# Mutating a minibinder along a target's strand edge

A lone tyrosine supplies the only aromatic ring at our site, among leucines, prolines and charged side chains. The target is the gamma-butyrobetaine hydroxylase-like N-terminal domain-containing protein of Pirellula sp. SH-Sr6A, and the binder has 87 residues.

Target: MMHRPKSLKLSPRRSLEIEWDDGAVLDYPFRHLRDACPCATCKEKKRASDGKPANPLAILAPSETVPLSVAEVRPVGNYAYNIGFSDGHSSGLFTIEYLRQIGKPMPPP

Starting binder: DPDLLIFFLVDADNNKDAIKKALDEFNEELEDGRDPFPLEGVHDDDDHFSYWARDKDGSSRVYFEVEREEDGDDLQYWIRAEYEDDN

A model of the two together, with the target as the first chain:
Amino acid sequence: MMHRPKSLKLSPRRSLEIEWDDGAVLDYPFRHLRDACPCATCKEKKRASDGKPANPLAILAPSETVPLSVAEVRPVGNYAYNIGFSDGHSSGLFTIEYLRQIGKPMPPP
Amino acid sequence: DPDLLIFFLVDADNNKDAIKKALDEFNEELEDGRDPFPLEGVHDDDDHFSYWARDKDGSSRVYFEVEREEDGDDLQYWIRAEYEDDN
């Protein structure tokens, strides 16, 4: 049975909290969502850097020095959400199934 | 930047029902001791509209941006809820 979100809340912990229709509440730190973005560009960046030591010519992007936030959340059909990030990245299409898979337990109070 | 930002996904019979469900859920997110926001009138012919309310003192407000879509026989609502405490 596939569970569906009931609400998505931006928390003070710089995370998205999703309450699911089965009563589960999962935590999605903004950096976790950004790192897990499934779009083709993000997959390409992960493949290029995966398993490699630091590149001596690596260039630190300006957005890596500024706290990341989620600027927009919009449904796409009944199967996914488009999540826009404050670094200008908005091509991420997170399926409901994928969001359930990558969610983290809520931190203790 | 609102003090609280929540997106609600609501299956409902009509716009008023959707707002009532979202407001009930939103009032549960308020800190203990805060007065719940009352249900105001809803003019509900549109599939995209705004709803807002103030608490009794007028010191805080809630704003909903509402989009309704038909999914077969059902109405589904996407509600962006923003809360601001003026204090």
């Amino acid at each position: 049975m596939m569970h569906r979100p009931k609400s998505l809340k931006l928390s003070p912990r710089r995370s998205l909290e999703i309450e699911w229709d089965d009563g589960a509440v999962l935590d999605y730190p903004f950096r976790h969502l950004r790192d897990a973005c499934p779009c083709a560009t993000c997959k390409e960046k992960k493949r290029a850097s995966d398993g490699k030591p630091a590149n001596p010519l690596a260039i630190l992007a300006p957005s890596e020095t500024v706290p990341l936030s989620v600027a927009e959340v919009r449904p796409v059909g009944n199967y996914a959400y488009n999540i826009g990030f404050s670094d200008g990245h908005s091509s991420g299409l997170f399926t409901i199934e994928y969001l359930r898979q990558i969610g983290k337990p809520m931190p203790p109070p | 930047d609102p003090d609280l930002l929540i997106f609600f996904l609501v299956d409902a019979d009509n716009n008023k029902d959707a707002i009532k469900k979202a407001l009930d859920e939103f009032n549960e997110e308020l800190e203990d001791g805060r007065d719940p926001f009352p249900l105001e009138g809803v003019h509900d012919d549109d599939d995209h509209f705004s709803y807002w309310a103030r608490d009794k003192d007028g010191s805080s407000r809630v704003y909903f941006e509402v989009e309704r879509e038909e999914d077969g026989d059902d109405l589904q609502y996407w509600i962006r809820a923003e809360y601001e405490d003026d204090n």

Every structure and outcome here is a computer prediction, with nothing measured at the bench.

At the start, the binder's first strand pairs with a target strand: binder Leu5, Phe7 and Leu9 make backbone hydrogen bonds to target Leu10, Leu8 and Lys6. Each variant mutates the best binder so far, the incumbent, and is compared with it.

## Leucine 5 to tryptophan, glutamate 25 to arginine

Q: Does this variant gain or lose predicted affinity?

A: It loses heavily, with no reliable binding pose. Binder Leu5 packs against target Leu10, where tryptophan may be too bulky. Arginine could relieve repulsion from target Glu19, but the two effects cannot be separated.

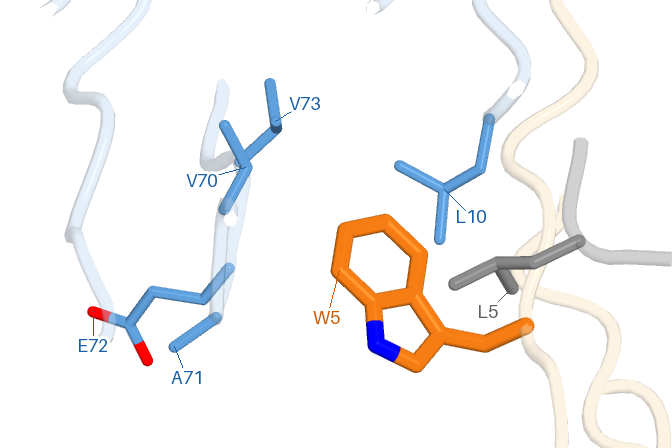
Leucine 5 to tryptophan near target Leu10 and Val73, with the old side chain gray, the new one orange and target residues blue. In every panel, a dashed line is a polar contact in that particular model; the discussion ignores those that don't recur across predictions.

## Isoleucine 6 to phenylalanine, phenylalanine 7 to arginine

Q: What is the predicted effect on binding?

A: Decline, and a steep one, leaving placement uncertain. Binder Ile6 rests on target Lys9, and Phe7 on target Leu8 and Val73. Putting a charge against that greasy pair is plausibly costly.

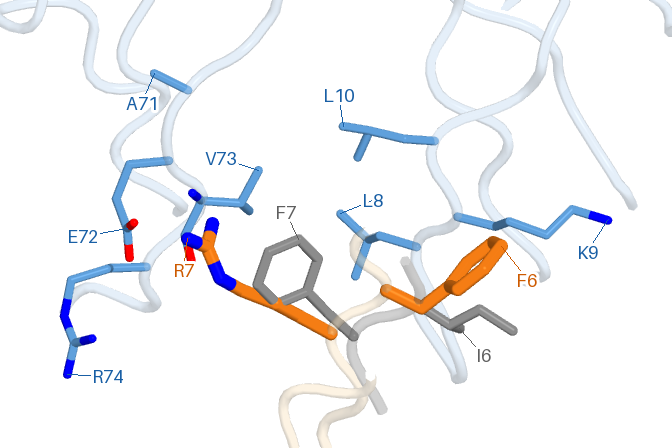
Overlay of isoleucine 6 to phenylalanine and phenylalanine 7 to arginine near target Leu8, Lys9 and Val73.

## Isoleucine 6 to glutamine, leucine 9 to glutamate

Q: Is this a gain or a loss for modelled binding?

A: Seemingly a large loss, without a trustworthy pose. Polar side chains replace the hydrophobic ones touching target Lys9 and Tyr81, and either could be responsible.

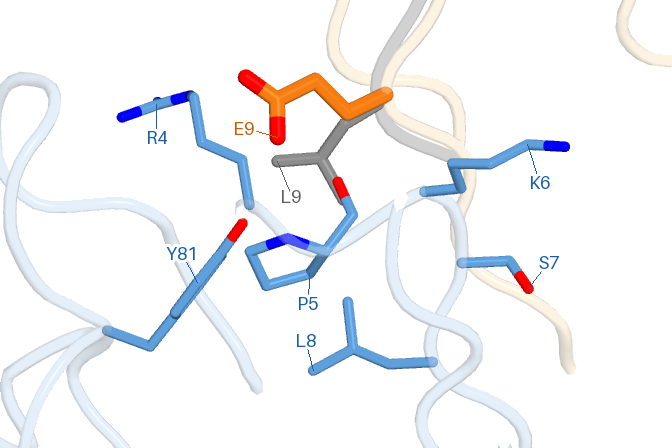
Overlay of leucine 9 to glutamate near target Lys6 and Tyr81.

## Phenylalanine 7 to methionine, leucine 9 to aspartate, tryptophan 78 to leucine

Q: Would these mutations be expected to mature affinity?

A: No, predicted affinity erodes badly, and no clear pose emerges. Binder Trp78, on the fourth strand, covers target Leu8, Val73, Arg74, Pro75 and Tyr81. Removing two aromatics while adding a charge may strip too much hydrophobic contact.

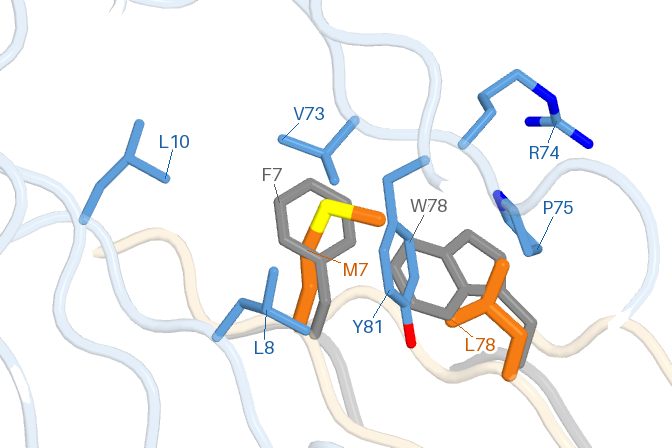
Overlay of tryptophan 78 to leucine and phenylalanine 7 to methionine near target Leu8, Val73 and Tyr81.

## Leucine 5 to valine, isoleucine 6 to tryptophan, arginine 80 to tyrosine

Q: Does predicted affinity rise or fall?

A: It falls sharply, and the docking becomes unreliable. The side chains meeting target Leu10 and Lys9 change size, and tyrosine cannot keep the salt bridge to target Glu72.

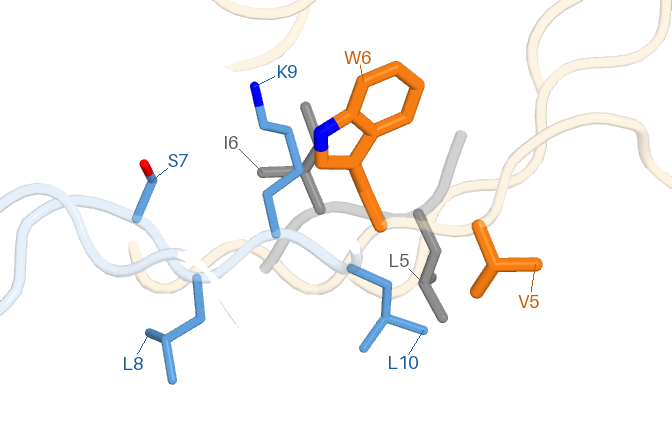
Isoleucine 6 to tryptophan and leucine 5 to valine near target Lys9 and Leu10.

## Leucine 75 to lysine, tryptophan 78 to phenylalanine

Q: Which word describes the computed effect on binding?

A: Improvement, and both mutations carry forward. Binder Phe78 keeps target Val73, Pro75 and Tyr81 but releases Leu8 and Arg74, while binder Leu9 reaches target Pro5. Salt bridges to target Lys9 and Arg74 disappear. The smaller ring may seat better, though loop position 75, with no steady contact before or after, could contribute.

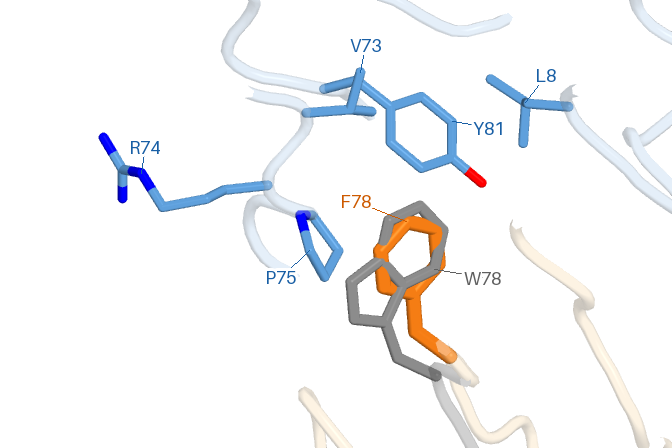
Tryptophan 78 to phenylalanine near target Val73, Pro75 and Tyr81.

## Arginine 68 to methionine, phenylalanine 78 to isoleucine

Q: Would you expect a gain or a loss for binding?

A: Seemingly a loss in the prediction. Binder Ile78 retains the ring's partners and adds target Arg74, and both salt bridges return. Position 68 makes no steady contact either way. The contacts do not explain the decline.

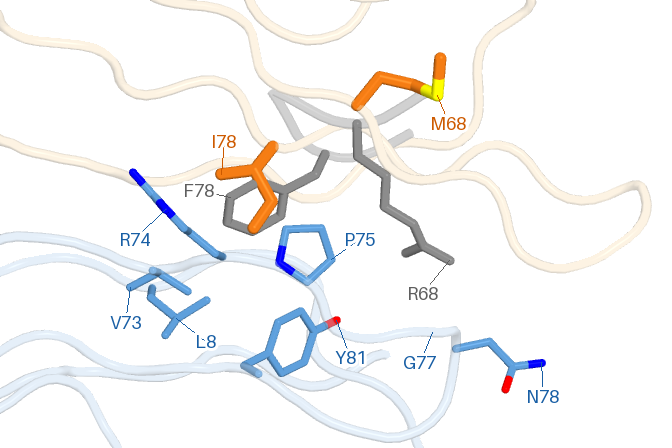
Phenylalanine 78 to isoleucine and arginine 68 to methionine, with target Val73, Pro75 and Tyr81.

## Arginine 80 to lysine

Q: Is this predicted to mature affinity?

A: No, modelled affinity stays about flat, so the incumbent stands. Binder Arg80 no longer holds target Glu72 steadily, and lysine keeps the charge without finding a partner.

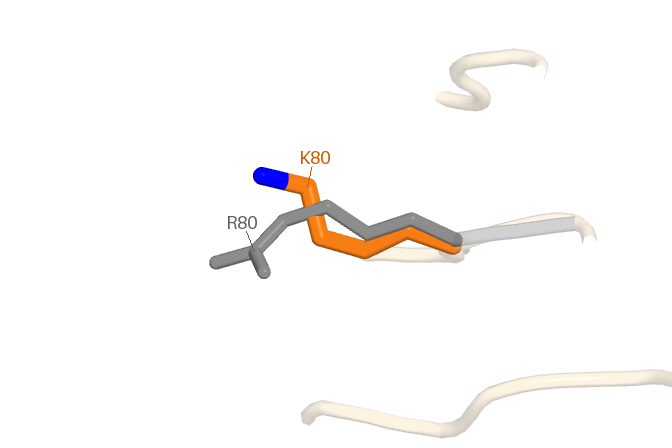
Arginine 80 to lysine, with no target residue close enough to draw.

## Phenylalanine 7 to tryptophan, leucine 9 to glutamate, arginine 68 to asparagine

Q: Does this variant gain or lose predicted affinity?

A: Neither, so it is not kept. Binder Trp7 adds target Leu10 to its packing. Glu9 trades packing on target Pro5 and Lys6 for a hydrogen bond to target Tyr81, while position 68 remains unengaged. Gains and losses may cancel.

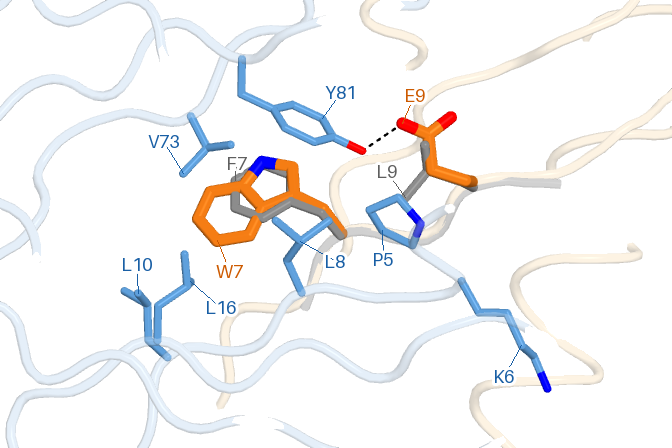
Phenylalanine 7 to tryptophan and leucine 9 to glutamate near target Pro5, Leu10 and Tyr81.

## Leucine 4 to tryptophan, leucine 5 to glutamate, arginine 68 to glutamine

Q: How does modelled binding respond?

A: Decline. Binder position 4 still touches target Lys9, and position 68 still has no steady partner. Glu5 keeps the backbone bond to target Leu10 but loses the packing, a likely cost.

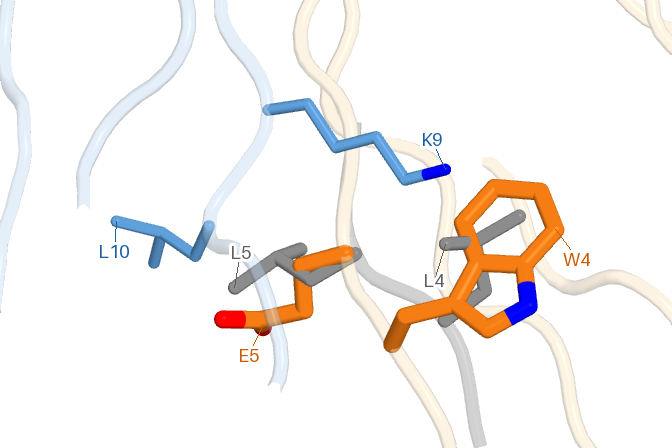
Leucine 5 to glutamate and leucine 4 to tryptophan near target Lys9 and Leu10.

## Isoleucine 6 to phenylalanine, glutamine 76 to tryptophan

Q: Is this a gain or a loss for predicted binding?

A: Seemingly a severe loss, with no dependable pose. Binder Gln76 only grazes target Arg4, whereas Ile6 lies against target Lys9. Either new ring might disturb the fit.

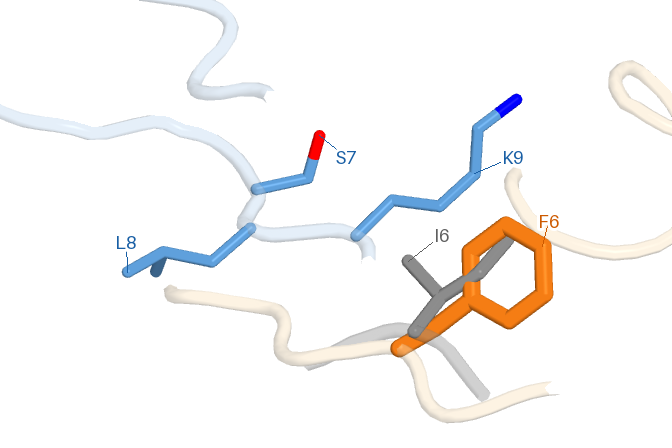
Isoleucine 6 to phenylalanine near target Ser7, Leu8 and Lys9.

## Isoleucine 6 to phenylalanine, leucine 9 to methionine, glutamate 29 to serine

Q: Would computed affinity mature here?

A: No, the prediction erodes greatly. Binder Met9 adds target Ser7 and Leu8, and Ser29 removes a like charge near target Glu19. Phe6 still meets target Lys9, but binder Leu4 loses it, and binder Glu67 nears the similarly charged target Glu72. Every replacement of Ile6 so far accompanies a large loss, suggesting that its branched, strand-favoring shape matters, though none is tested alone.

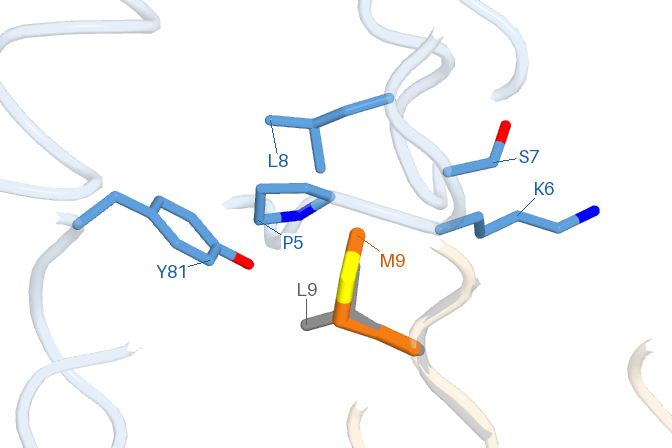
Leucine 9 to methionine near target Pro5, Lys6, Ser7 and Leu8.

## Phenylalanine 7 to tryptophan, leucine 9 to isoleucine, aspartate 71 to glycine

Q: Does predicted affinity rise or fall?

A: It rises, and all three mutations stay. Binder Trp7 again spans target Leu8, Leu10 and Val73, but now Ile9 preserves packing on target Pro5 and Lys6, which may make the difference. Loop position 71 has no steady contact. Binder Glu29 regains its salt bridge to target Lys9, and binder Glu69 reaches target Val76.

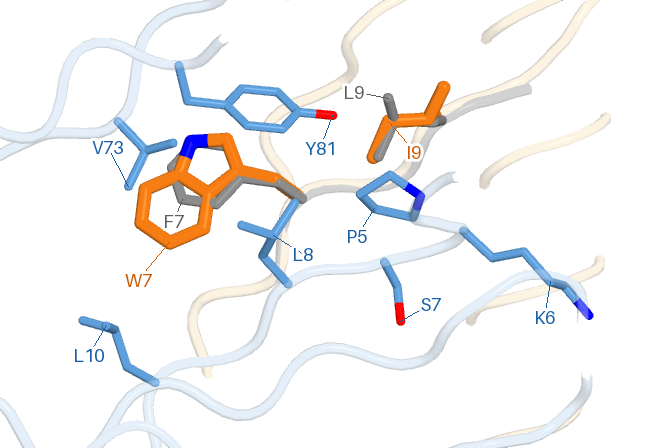
Phenylalanine 7 to tryptophan and leucine 9 to isoleucine near target Pro5, Leu8, Leu10 and Val73.

## Phenylalanine 8 to tyrosine, glutamate 69 to methionine

Q: Which word captures the predicted change in binding?

A: Improvement, giving a new incumbent. Binder Tyr8 keeps target Ser7, while Met69 keeps target Pro75 and exchanges Val76 for Asn78. Binder Glu67 gains target Pro75, and binder Glu70 makes a backbone bond to target Asn78, although Ile9 stops packing on target Lys6. An uncharged side chain may suit the proline better.

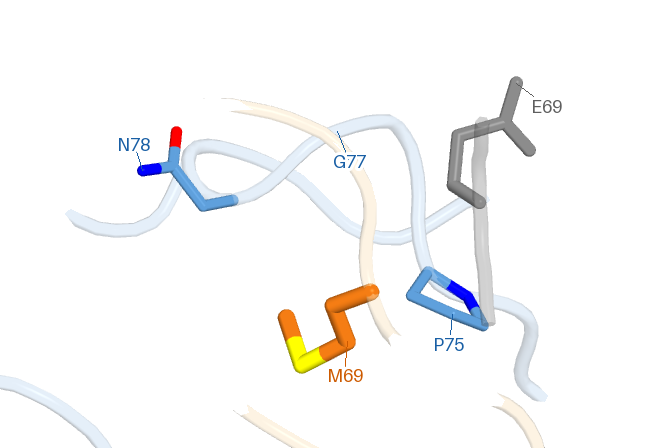
Overlay of glutamate 69 to methionine near target Pro75, Gly77 and Asn78.

## Glycine 58 to histidine

Q: Is this a gain or a loss for modelled binding?

A: Seemingly a gain, and it carries forward. Neither loop residue steadily touches the target. Binder Trp7 gains target Glu72 and Met69 loses target Asn78, so the effect is presumably indirect.

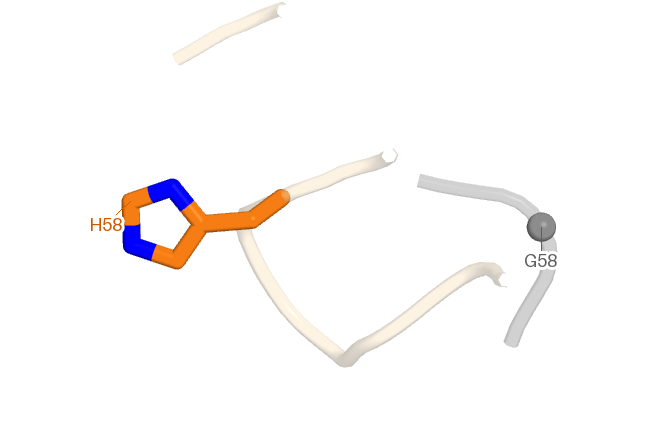
Overlay of glycine 58 to histidine, with no target residue close enough to draw.

## Leucine 5 to tryptophan

Q: Would this be expected to mature affinity?

A: No, predicted affinity erodes sharply. The backbone bond to target Leu10 survives, but the packing there vanishes, and binder Trp7 loses target Glu72. Tested alone, the large ring appears to fit poorly.

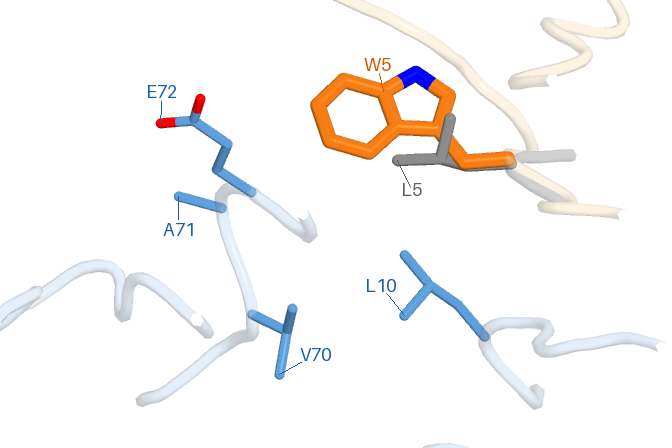
Leucine 5 to tryptophan near target Leu10 and Glu72.

## Leucine 5 to tyrosine, glutamate 25 to leucine, glutamate 67 to arginine

Q: Does this variant gain or lose computed affinity?

A: It loses heavily in the prediction. Binder Tyr5 keeps both contacts with target Leu10, and position 25 has no steady partner. Reversing the charge at 67 forfeits target Arg74 and Pro75, a plausible cause, and binder Trp7 again loses target Glu72.

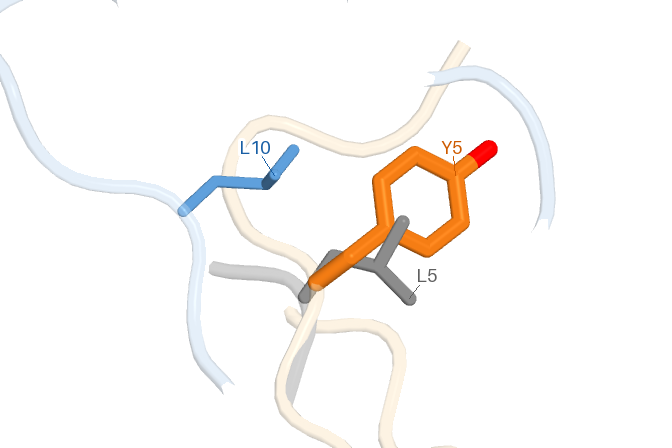
Leucine 5 to tyrosine beside target Leu10.

## Glutamate 29 to lysine, glutamate 67 to leucine

Q: What happens to predicted binding?

A: Decline. Binder Lys29 turns repulsion from target Glu19 into a salt bridge. Leu67, however, gives up target Arg74 and Pro75 and only brushes Val73, while binder Glu70 loses its bond to target Asn78. Those losses may outweigh the new bridge.

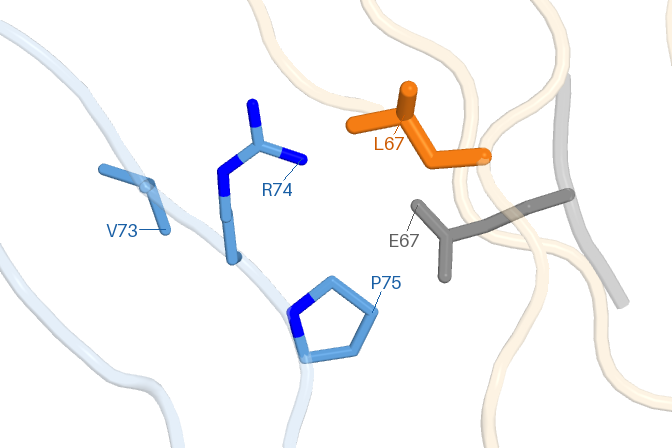
Glutamate 67 to leucine near target Val73, Arg74 and Pro75.

## What the target wants

The best design is the incumbent that acquires glycine 58 to histidine. Its modelled interface is confident, and its predicted binding is far better than at the start.

Final binder: DPDLLIWYIVDADNNKDAIKKALDEFNEELEDGRDPFPLEGVHDDDDHFSYWARDKDHSSRVYFEVERMEGGDDKQYFIRAEYEDDN

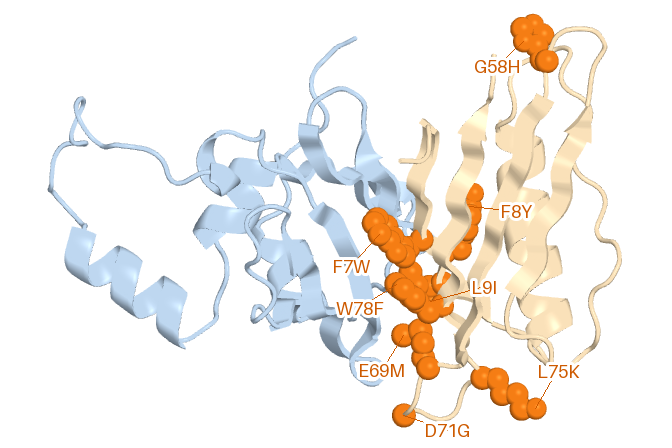
The final complex, with the target pale blue, the binder pale orange and side chains that differ from the start as orange spheres.

The predictions favor a binder strand paired with target Lys6, Leu8 and Leu10 and lined with fitted hydrophobic side chains. Binder Leu5 meets target Leu10, Ile6 meets Lys9, Trp7 spans Leu8, Leu10, Glu72 and Val73, Tyr8 meets Ser7, and Ile9 meets Pro5.

Alongside that strand, they favor binder Phe78 over target Val73, Pro75 and Tyr81, and binder Met69 against target Pro75, with the binder's Glu70 backbone bonded to target Asn78. Acidic binder Glu67 and Asp11 pair with target Arg74 and Arg4, though Asp11 is never varied. Binder His58 helps without steady contact.

The predictions discourage tryptophan at binder position 5 most directly. With less certainty, because those mutations come in groups, they also discourage other replacements of Leu5 or Ile6, losing the ring at 7 or 78, and removing the negative charge at 67.